# Nanobody replacements against phosphoribosyl-AMP cyclohydrolase

Target, phosphoribosyl-AMP cyclohydrolase: MNAQDTRAQNTSAQGAGGRTDANPENWRELITVDADGLIPVIVQEATSRQVLMMAWMDVEAVERTLNGGRAVYWSRSRQEYWVKGETSGHIQRLVSLSLDCDADALLMEVDQTGPACHTLTPTCFTGRTISAD

Starting nanobody binder, numbered sequentially along the chain: EVQLLESGGGLVQPGGSLRLSCAASGRTFSSDLVAWFRQAPGKERELVSEILRNGLPLYADSVKGRFTISRDNSKNTLYLQMNSLKPEDTAVYYCNAFRVEGRRSESYWGQGTLVTVSS

This is the structural model for those sequences.
């Protein structure tokens, strides 16, 4: 078996039957993680509304983000948590976090300091448009 | 309505120490994210250190081991202890508080205090 799949047991969260409005007290009951215990998060700058990047979180990363106020992601390649901007100083301060309609993806609004991407572009999508002819 | 006032800057020799203070008036900032930033001439403002809502202090790599951030909520004051100062630490230092209420956020800045590290 792949050792990197050890956290893949999806026993920590369940989606609600039918539609239930999310709130700060019930999100753990609503969140739906994948087989690896992860949920994708779309990260958007709170003022400019630019979509900055996409990343992955588990329930613990969400908990740390809510409690600390800085974005915490799970690195699939490194198998560890990381606090966005801890090395570069290009930090993301939490403004809001929302579930999508099926609660299997998140929208996180952040106040971004500096460029969001390691390429030093404002977003990870800047300059990477693939247009049809 | 929130005012932040930095103090404690000055001229110091390399290897020296300074302690910066930031007093807040108006509202308490005990539940805010609080931070020190700095801006050297001709450079962009950069994060120096921040205290998270859960009390965890984080530091820029360039200051780790030399600077210590702290807060005293009873005095509504943020501190930065700066040791082993280098010429590269020369900058205007700014206190910052970041507040979220509902789905709105606000960032408050002081006017800054100058730190000069020179022999």
């Amino acid at each position: 078996m792949n050792a990197q799949d050890t956290r893949a047991q999806n026993t920590s969260a369940q989606g609600a039957g039918g539609r239930t409005d999310a709130n700060p007290e019930n999100w753990r009951e609503l969140i739906t993680v994948d087989a690896d215990g992860l949920i994708p998060v779309i990260v958007q700058e709170a003022t400019s509304r630019q979509v900055l990047m996409m990343a992955w979180m588990d329930v613990e990363a969400v908990e740390r983000t809510l409690n600390g106020g800085r974005a915490v992601y799970w690195s699939r390649s490194r198998q560890e948590y990381w606090v966005k901007g801890e090395t570069s100083g290009h930090i993301q301060r939490l403004v809001s976090l929302s579930l999508d309609c099926d609660a299997d993806a998140l929208l996180m609004e952040v106040d971004q300091t500096g460029p969001a991407c390691h390429t030093l572009t404002p977003t990870c999508f800047t300059g990477r448009t693939i247009s049809a002819d | 309505e929130v005012q932040l006032l930095e103090s404690g800057g000055g001229l110091v020799q390399p290897g020296g120490s300074l302690r910066l203070s930031c007093a807040a008036s108006g509202r308490t900032f005990s539940s805010d994210l609080v931070a020190w930033f700095r801006q050297a001439p001709g450079k962009e403002r950069e994060l120096v250190s921040e205290i998270l809502r859960n009390g965890l202090p984080l530091y820029a790599d360039s200051v780790k081991g030399r600077f210590t951030i702290s807060r005293d909520n009873s005095k509504n004051t943020l501190y930065l202890q700066m040791n082993s100062l280098k010429p590269e630490d020369t900058a205007v230092y700014y206190c910052n508080a970041f507040r979220v209420e509902g789905r709105r956020s606000e960032s408050y800045w002081g006017q800054g205090t100058l730190v000069t590290v020179s022999s």

All structures and effects here were computed rather than measured, by comparing predicted interfaces.

## CDR3 and CDR2 contacts

The first variant changed N to P at position 96 in CDR3, where the asparagine hydrogen-bonded to target R93. Think of this as a large predicted downgrade to binding. No reliable complex emerged. Proline cannot offer that side-chain bond, and it may also have strained the backbone.

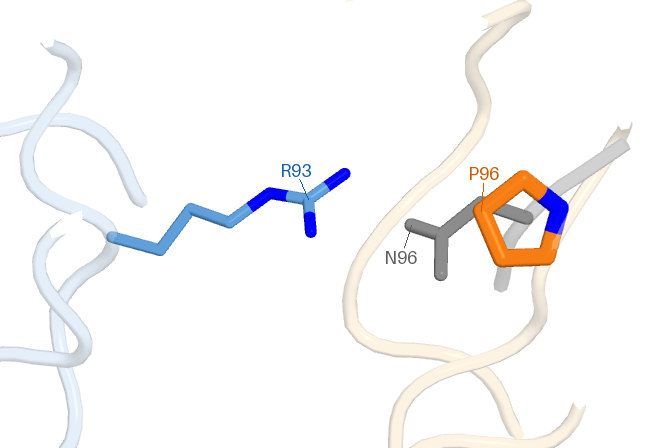
N to P at position 96, overlaid on the parent pose near target R93, with the old side chain gray, the new one orange and the target blue. These views use one predicted model apiece and draw its polar contacts as dashes; only those that persist from model to model count as bonds in the text.

Next came E to I at position 50 in CDR2, whose glutamate formed salt bridges with target R70 and R93. Our calculations indicated that this strongly disfavored complex formation. The binder's placement became uncertain, probably because a hydrocarbon left those arginines without their countercharge.

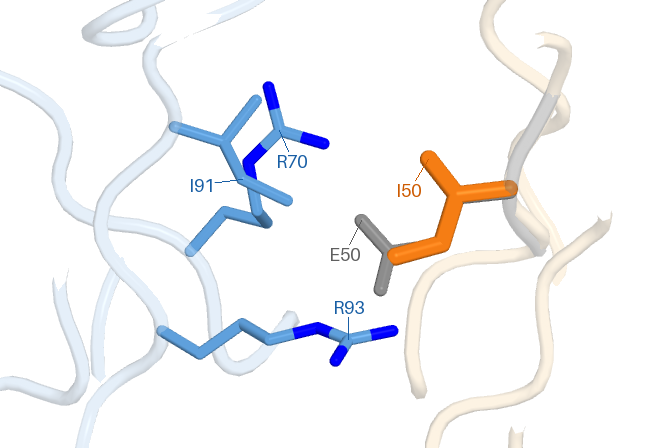
E to I at position 50, overlaid on the parent pose near target R70, I91 and R93.

R to S at position 53 altered a CDR2 residue whose backbone hydrogen-bonded to that of target G68. With serine, the complex was predicted to form less readily. The bond survived, so arginine's side chain presumably contributed something the contacts did not reveal.

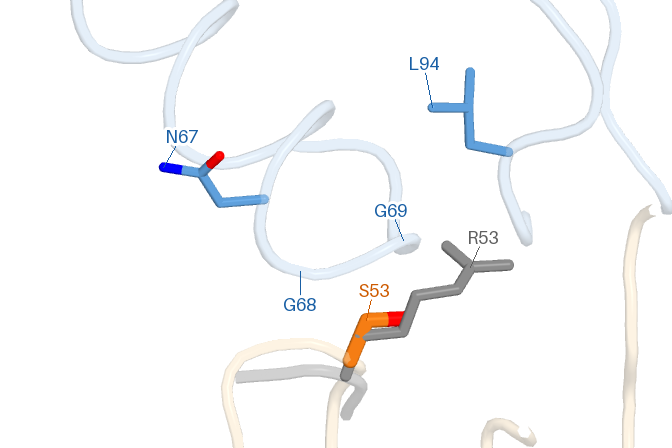
R to S at position 53, near target N67, G68, G69 and L94.

V to F at position 100 replaced a CDR3 valine resting against target V95. Count this as a major downgrade to predicted binding. The model found no convincing arrangement, perhaps because the ring was too bulky for a spot that suited valine.

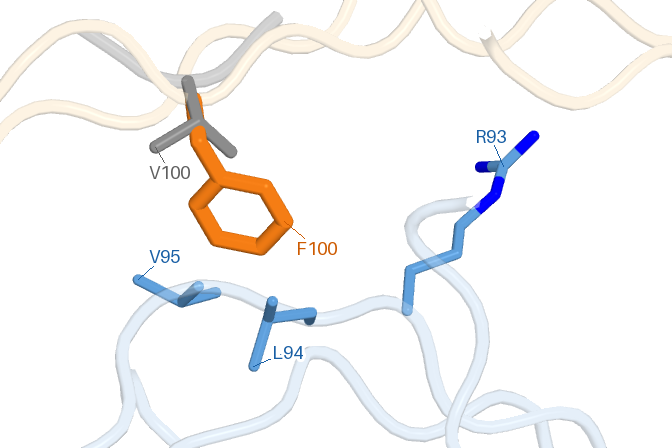
V to F at position 100, overlaid on the parent pose near target R93, L94 and V95.

## The loops facing target N67 to R70 and R93

In CDR1, L to M at position 33 replaced a leucine lying against target G69 and R93. Our calculations indicated that this was roughly neutral toward complex formation. Methionine kept G69 and traded R93 for R70, suggesting that a similarly sized hydrophobic residue could fill the space. The parent sequence kept leucine.

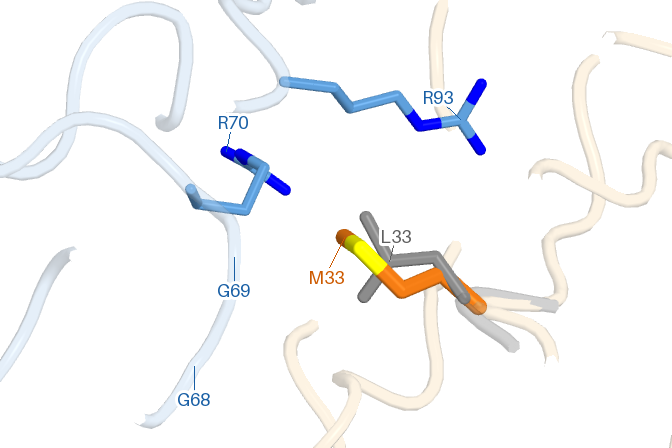
L to M at position 33, near target G68, G69, R70 and R93.

F to I at position 98 removed a CDR3 ring that sat against target R93 and D111. The resulting complex was expected to form far less readily, and its geometry was uncertain. A flat aromatic face can stack on arginine, which branched isoleucine probably could not imitate.

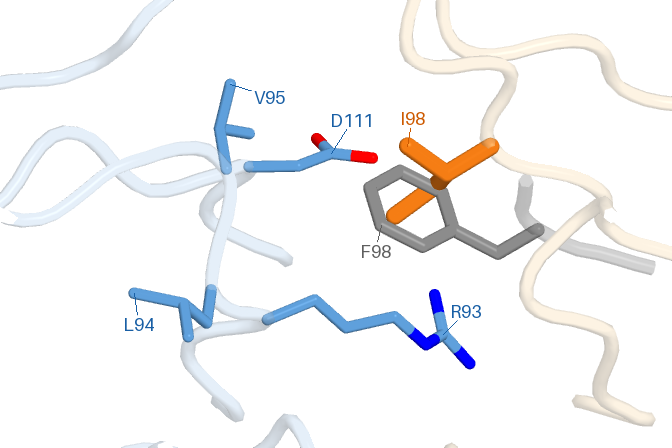
F to I at position 98, near target R93, L94, V95 and D111.

N to Y at position 54 enlarged a CDR2 residue in contact with target N67. Think of it as a predicted downgrade to binding. Tyrosine reached both N67 and G68, so the extra contact brought no benefit. A small polar residue may fit this helix end better.

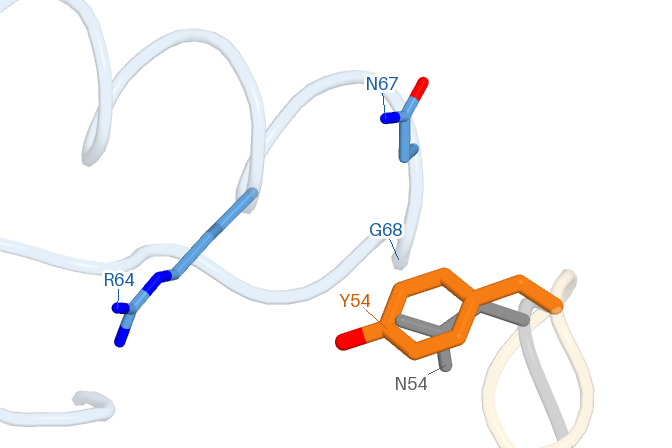
N to Y at position 54, near target R64, N67 and G68.

R to G at position 53 stripped the side chain from the residue backbone-bonded to target G68. By our calculations, this heavily disfavored complex formation. No dependable binding mode remained. Beyond losing whatever arginine supplied, glycine may have loosened the loop presenting that bond.

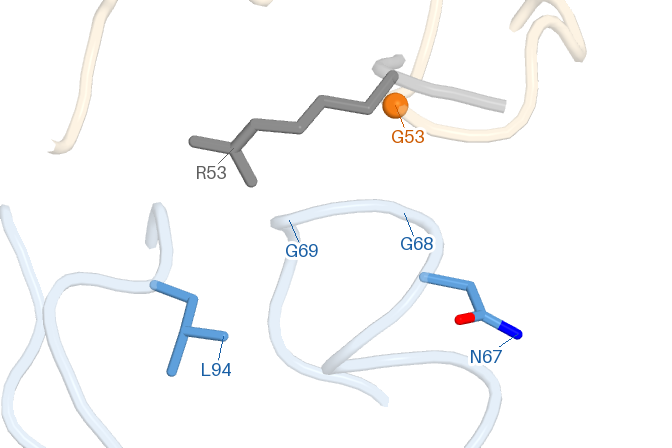
R to G at position 53, near target N67, G68, G69 and L94.

L to G at position 33 removed the side chain lying against target G69 and R93. The modelled complex formed much less readily. Glycine made no lasting contact, and binder L47 lost target I91, although binder E50 and R53 gained packing against target R70 and G69, respectively. Given the methionine result, this position probably needed hydrophobic bulk.

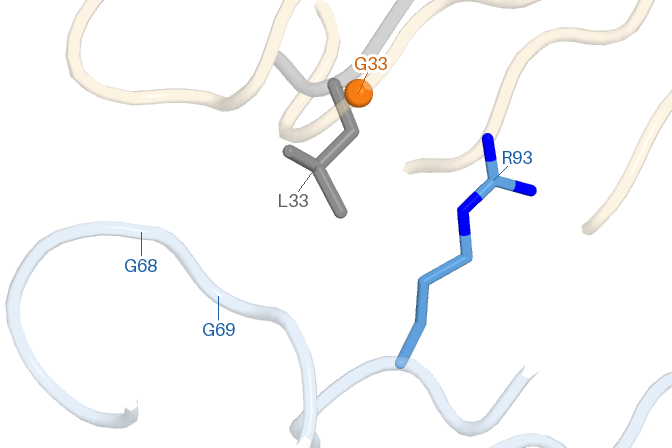
L to G at position 33, near target G68, G69 and R93.

## The edge and middle of CDR3

R to H at position 103 changed a residue that only grazed target V95, S96 and S98. Consider this a downgrade to predicted binding. Histidine brushed the same residues plus target E109. Losing positive charge near that glutamate might have mattered, but such faint contacts settled little.

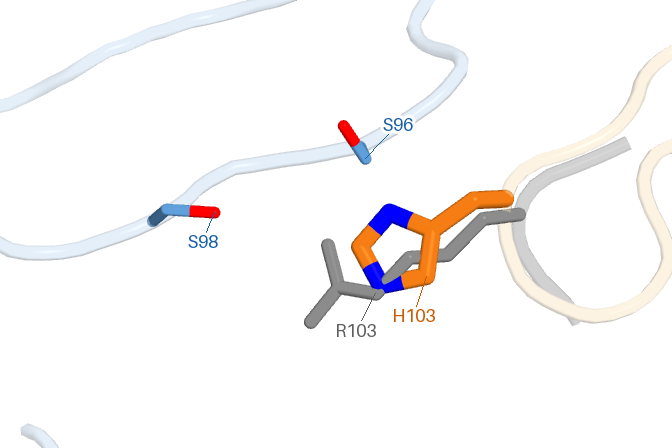
R to H at position 103, near target S96 and S98.

F to Q at position 98 put an amide in place of the ring against target R93 and D111. Our calculations indicated that this sharply disfavored complex formation, with no trustworthy structure. Glutamine's capacity for hydrogen bonding apparently could not replace aromatic packing.

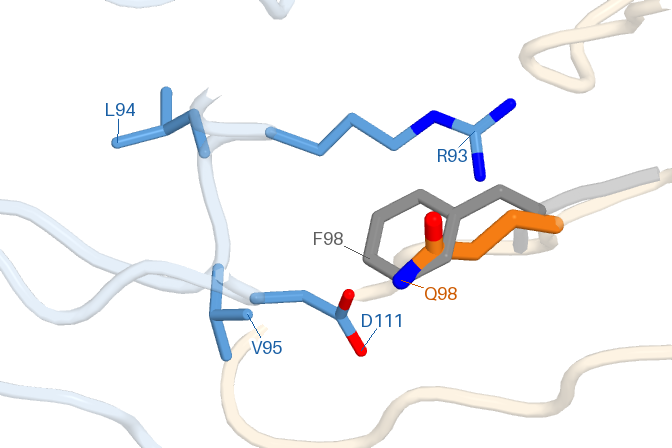
F to Q at position 98, overlaid on the parent pose near target R93, L94, V95 and D111.

F to Y at position 98 added a hydroxyl to that same ring beside target R93 and D111. The complex was predicted to form far less readily, and the binder could not be placed reliably. Aromaticity alone was therefore insufficient; perhaps the hydroxyl had no room.

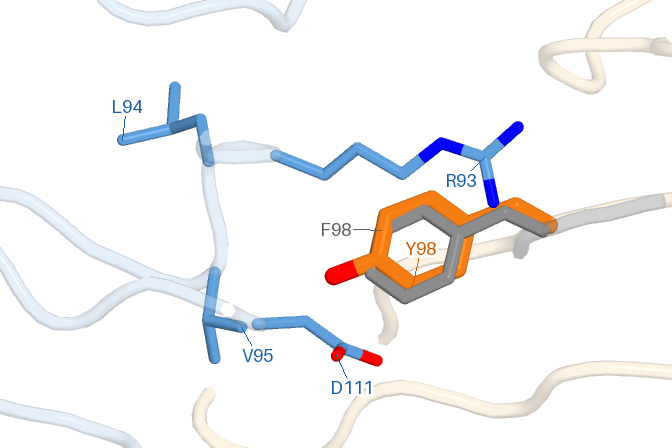
F to Y at position 98, near target R93, L94, V95 and D111.

N to G at position 96 deleted the amide that bonded to target R93. Think of this as a steep downgrade to expected binding. As with proline, the complex was poorly defined, pointing to the missing hydrogen bond as a likely shared cause.

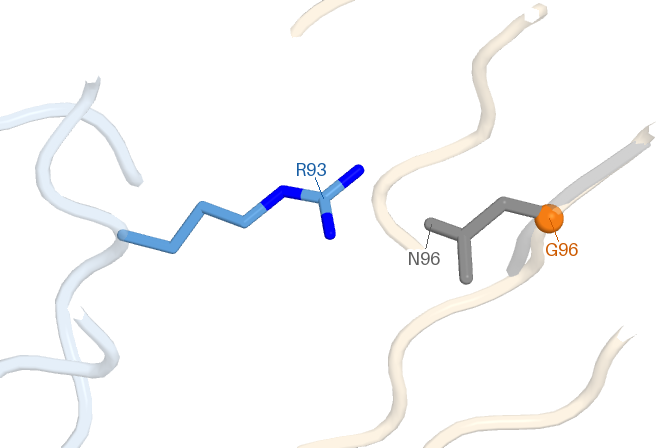
N to G at position 96, overlaid on the parent pose near target R93.

## Along CDR2

Y to I at position 59 replaced a tyrosine that lightly brushed target E86. Our calculations indicated that this disfavored complex formation. Isoleucine had no consistent target contact. Tyrosine may have helped through that faint touch or by supporting CDR2.

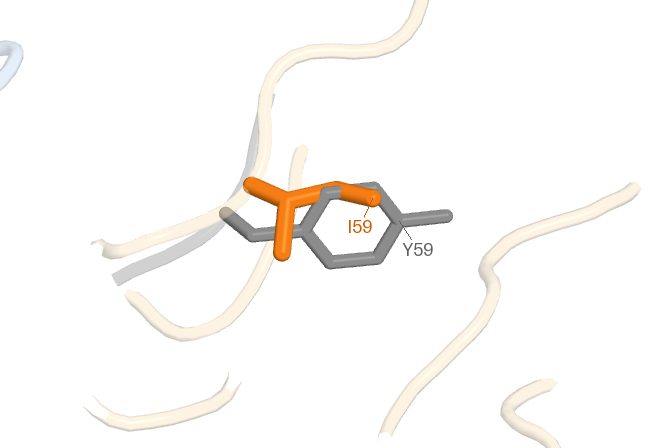
Y to I at position 59, with no target residue close enough to draw.

L to E at position 56 changed a residue with no regular target contact. With glutamate, the complex was predicted to form more readily, and this variant became the parent sequence. Glutamate also stayed clear of the target, while binder S105 lost its packing against target V95. The contacts did not explain the gain, though longer-range attraction to the target's arginines was possible.

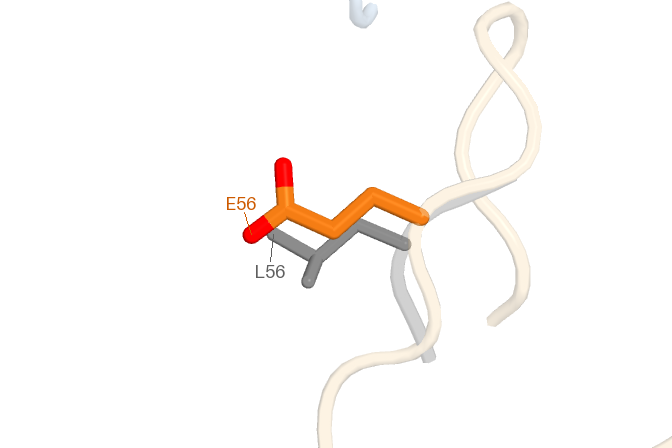
L to E at position 56, with no target residue close enough to draw.

On this parent, R to I at position 53 replaced an arginine that both nestled against target G68 and backbone-bonded to it. Regard this as a large predicted downgrade to binding. Isoleucine lost the bond and merely skimmed target N67, G68 and G69, although binder S105 regained its packing against target V95. Its branching may have disturbed the backbone pairing.

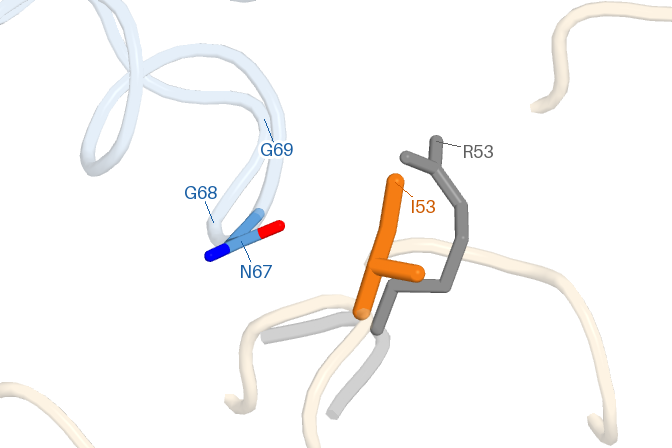
R to I at position 53, with the old binder overlaid on the new pose near target N67, G68 and G69.

## CDR3 beside target V95 and D111

F to V at position 98 shrank the side chain against target R93 and D111. Our calculations indicated that this greatly disfavored complex formation, again leaving no credible arrangement. Together with isoleucine, glutamine and tyrosine, it suggested a space closely matched to phenylalanine.

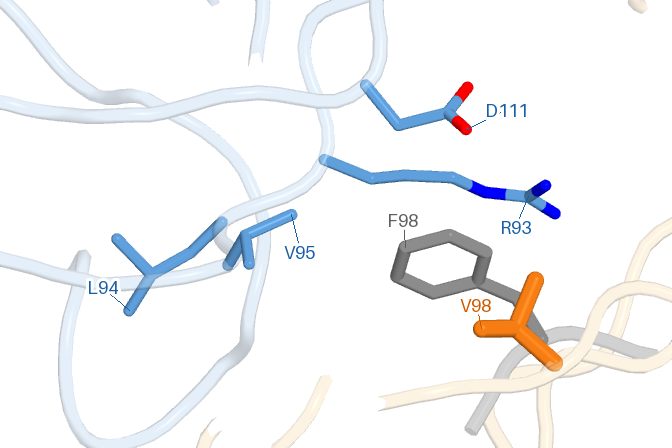
F to V at position 98, overlaid on the parent pose near target R93, L94, V95 and D111.

S to P at position 105 replaced a serine only marginally touching target V95 and D111. The modelled complex formed more readily, and the replacement was kept. Proline settled against both residues and target A46. Its ring probably added nonpolar packing and may have stiffened CDR3.

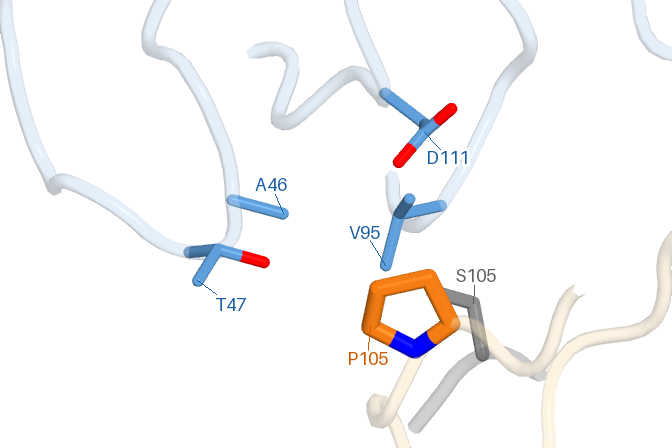
S to P at position 105, near target A46, T47, V95 and D111.

## What this target wants from a binder

The best design combined L to E at position 56 with S to P at position 105. Its interface was modelled with confidence, and its predicted binding was far better than that of the start.

Final binder: EVQLLESGGGLVQPGGSLRLSCAASGRTFSSDLVAWFRQAPGKERELVSEILRNGEPLYADSVKGRFTISRDNSKNTLYLQMNSLKPEDTAVYYCNAFRVEGRRPESYWGQGTLVTVSS

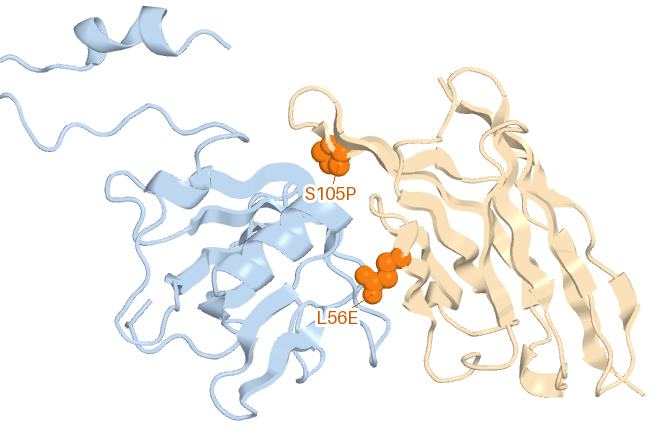
The whole final complex, with the target pale blue, the binder pale orange and the changed side chains as orange spheres.

The predictions favored surrounding target R93 with complementary binder residues: acidic E50, which also paired with target R70, hydrogen-bonding N96, and the unsubstituted ring of F98. Binder position 33 needed a medium hydrophobic side chain, leucine or methionine.

Along target N67 and G68, they favored binder R53 and N54, both making backbone hydrogen bonds in the final design. Beside target V95, they favored compact nonpolar binder residues, V100 and P105. At the binder's periphery, E56, Y59 and R103 were preferred for less clear reasons. Binder L47 and L52 also lay against the target but were never varied.

The predictions argued against removing the partners of target R93, placing glycine at binder positions 33, 53 or 96, and adding aromatic bulk at binder positions 54 or 100.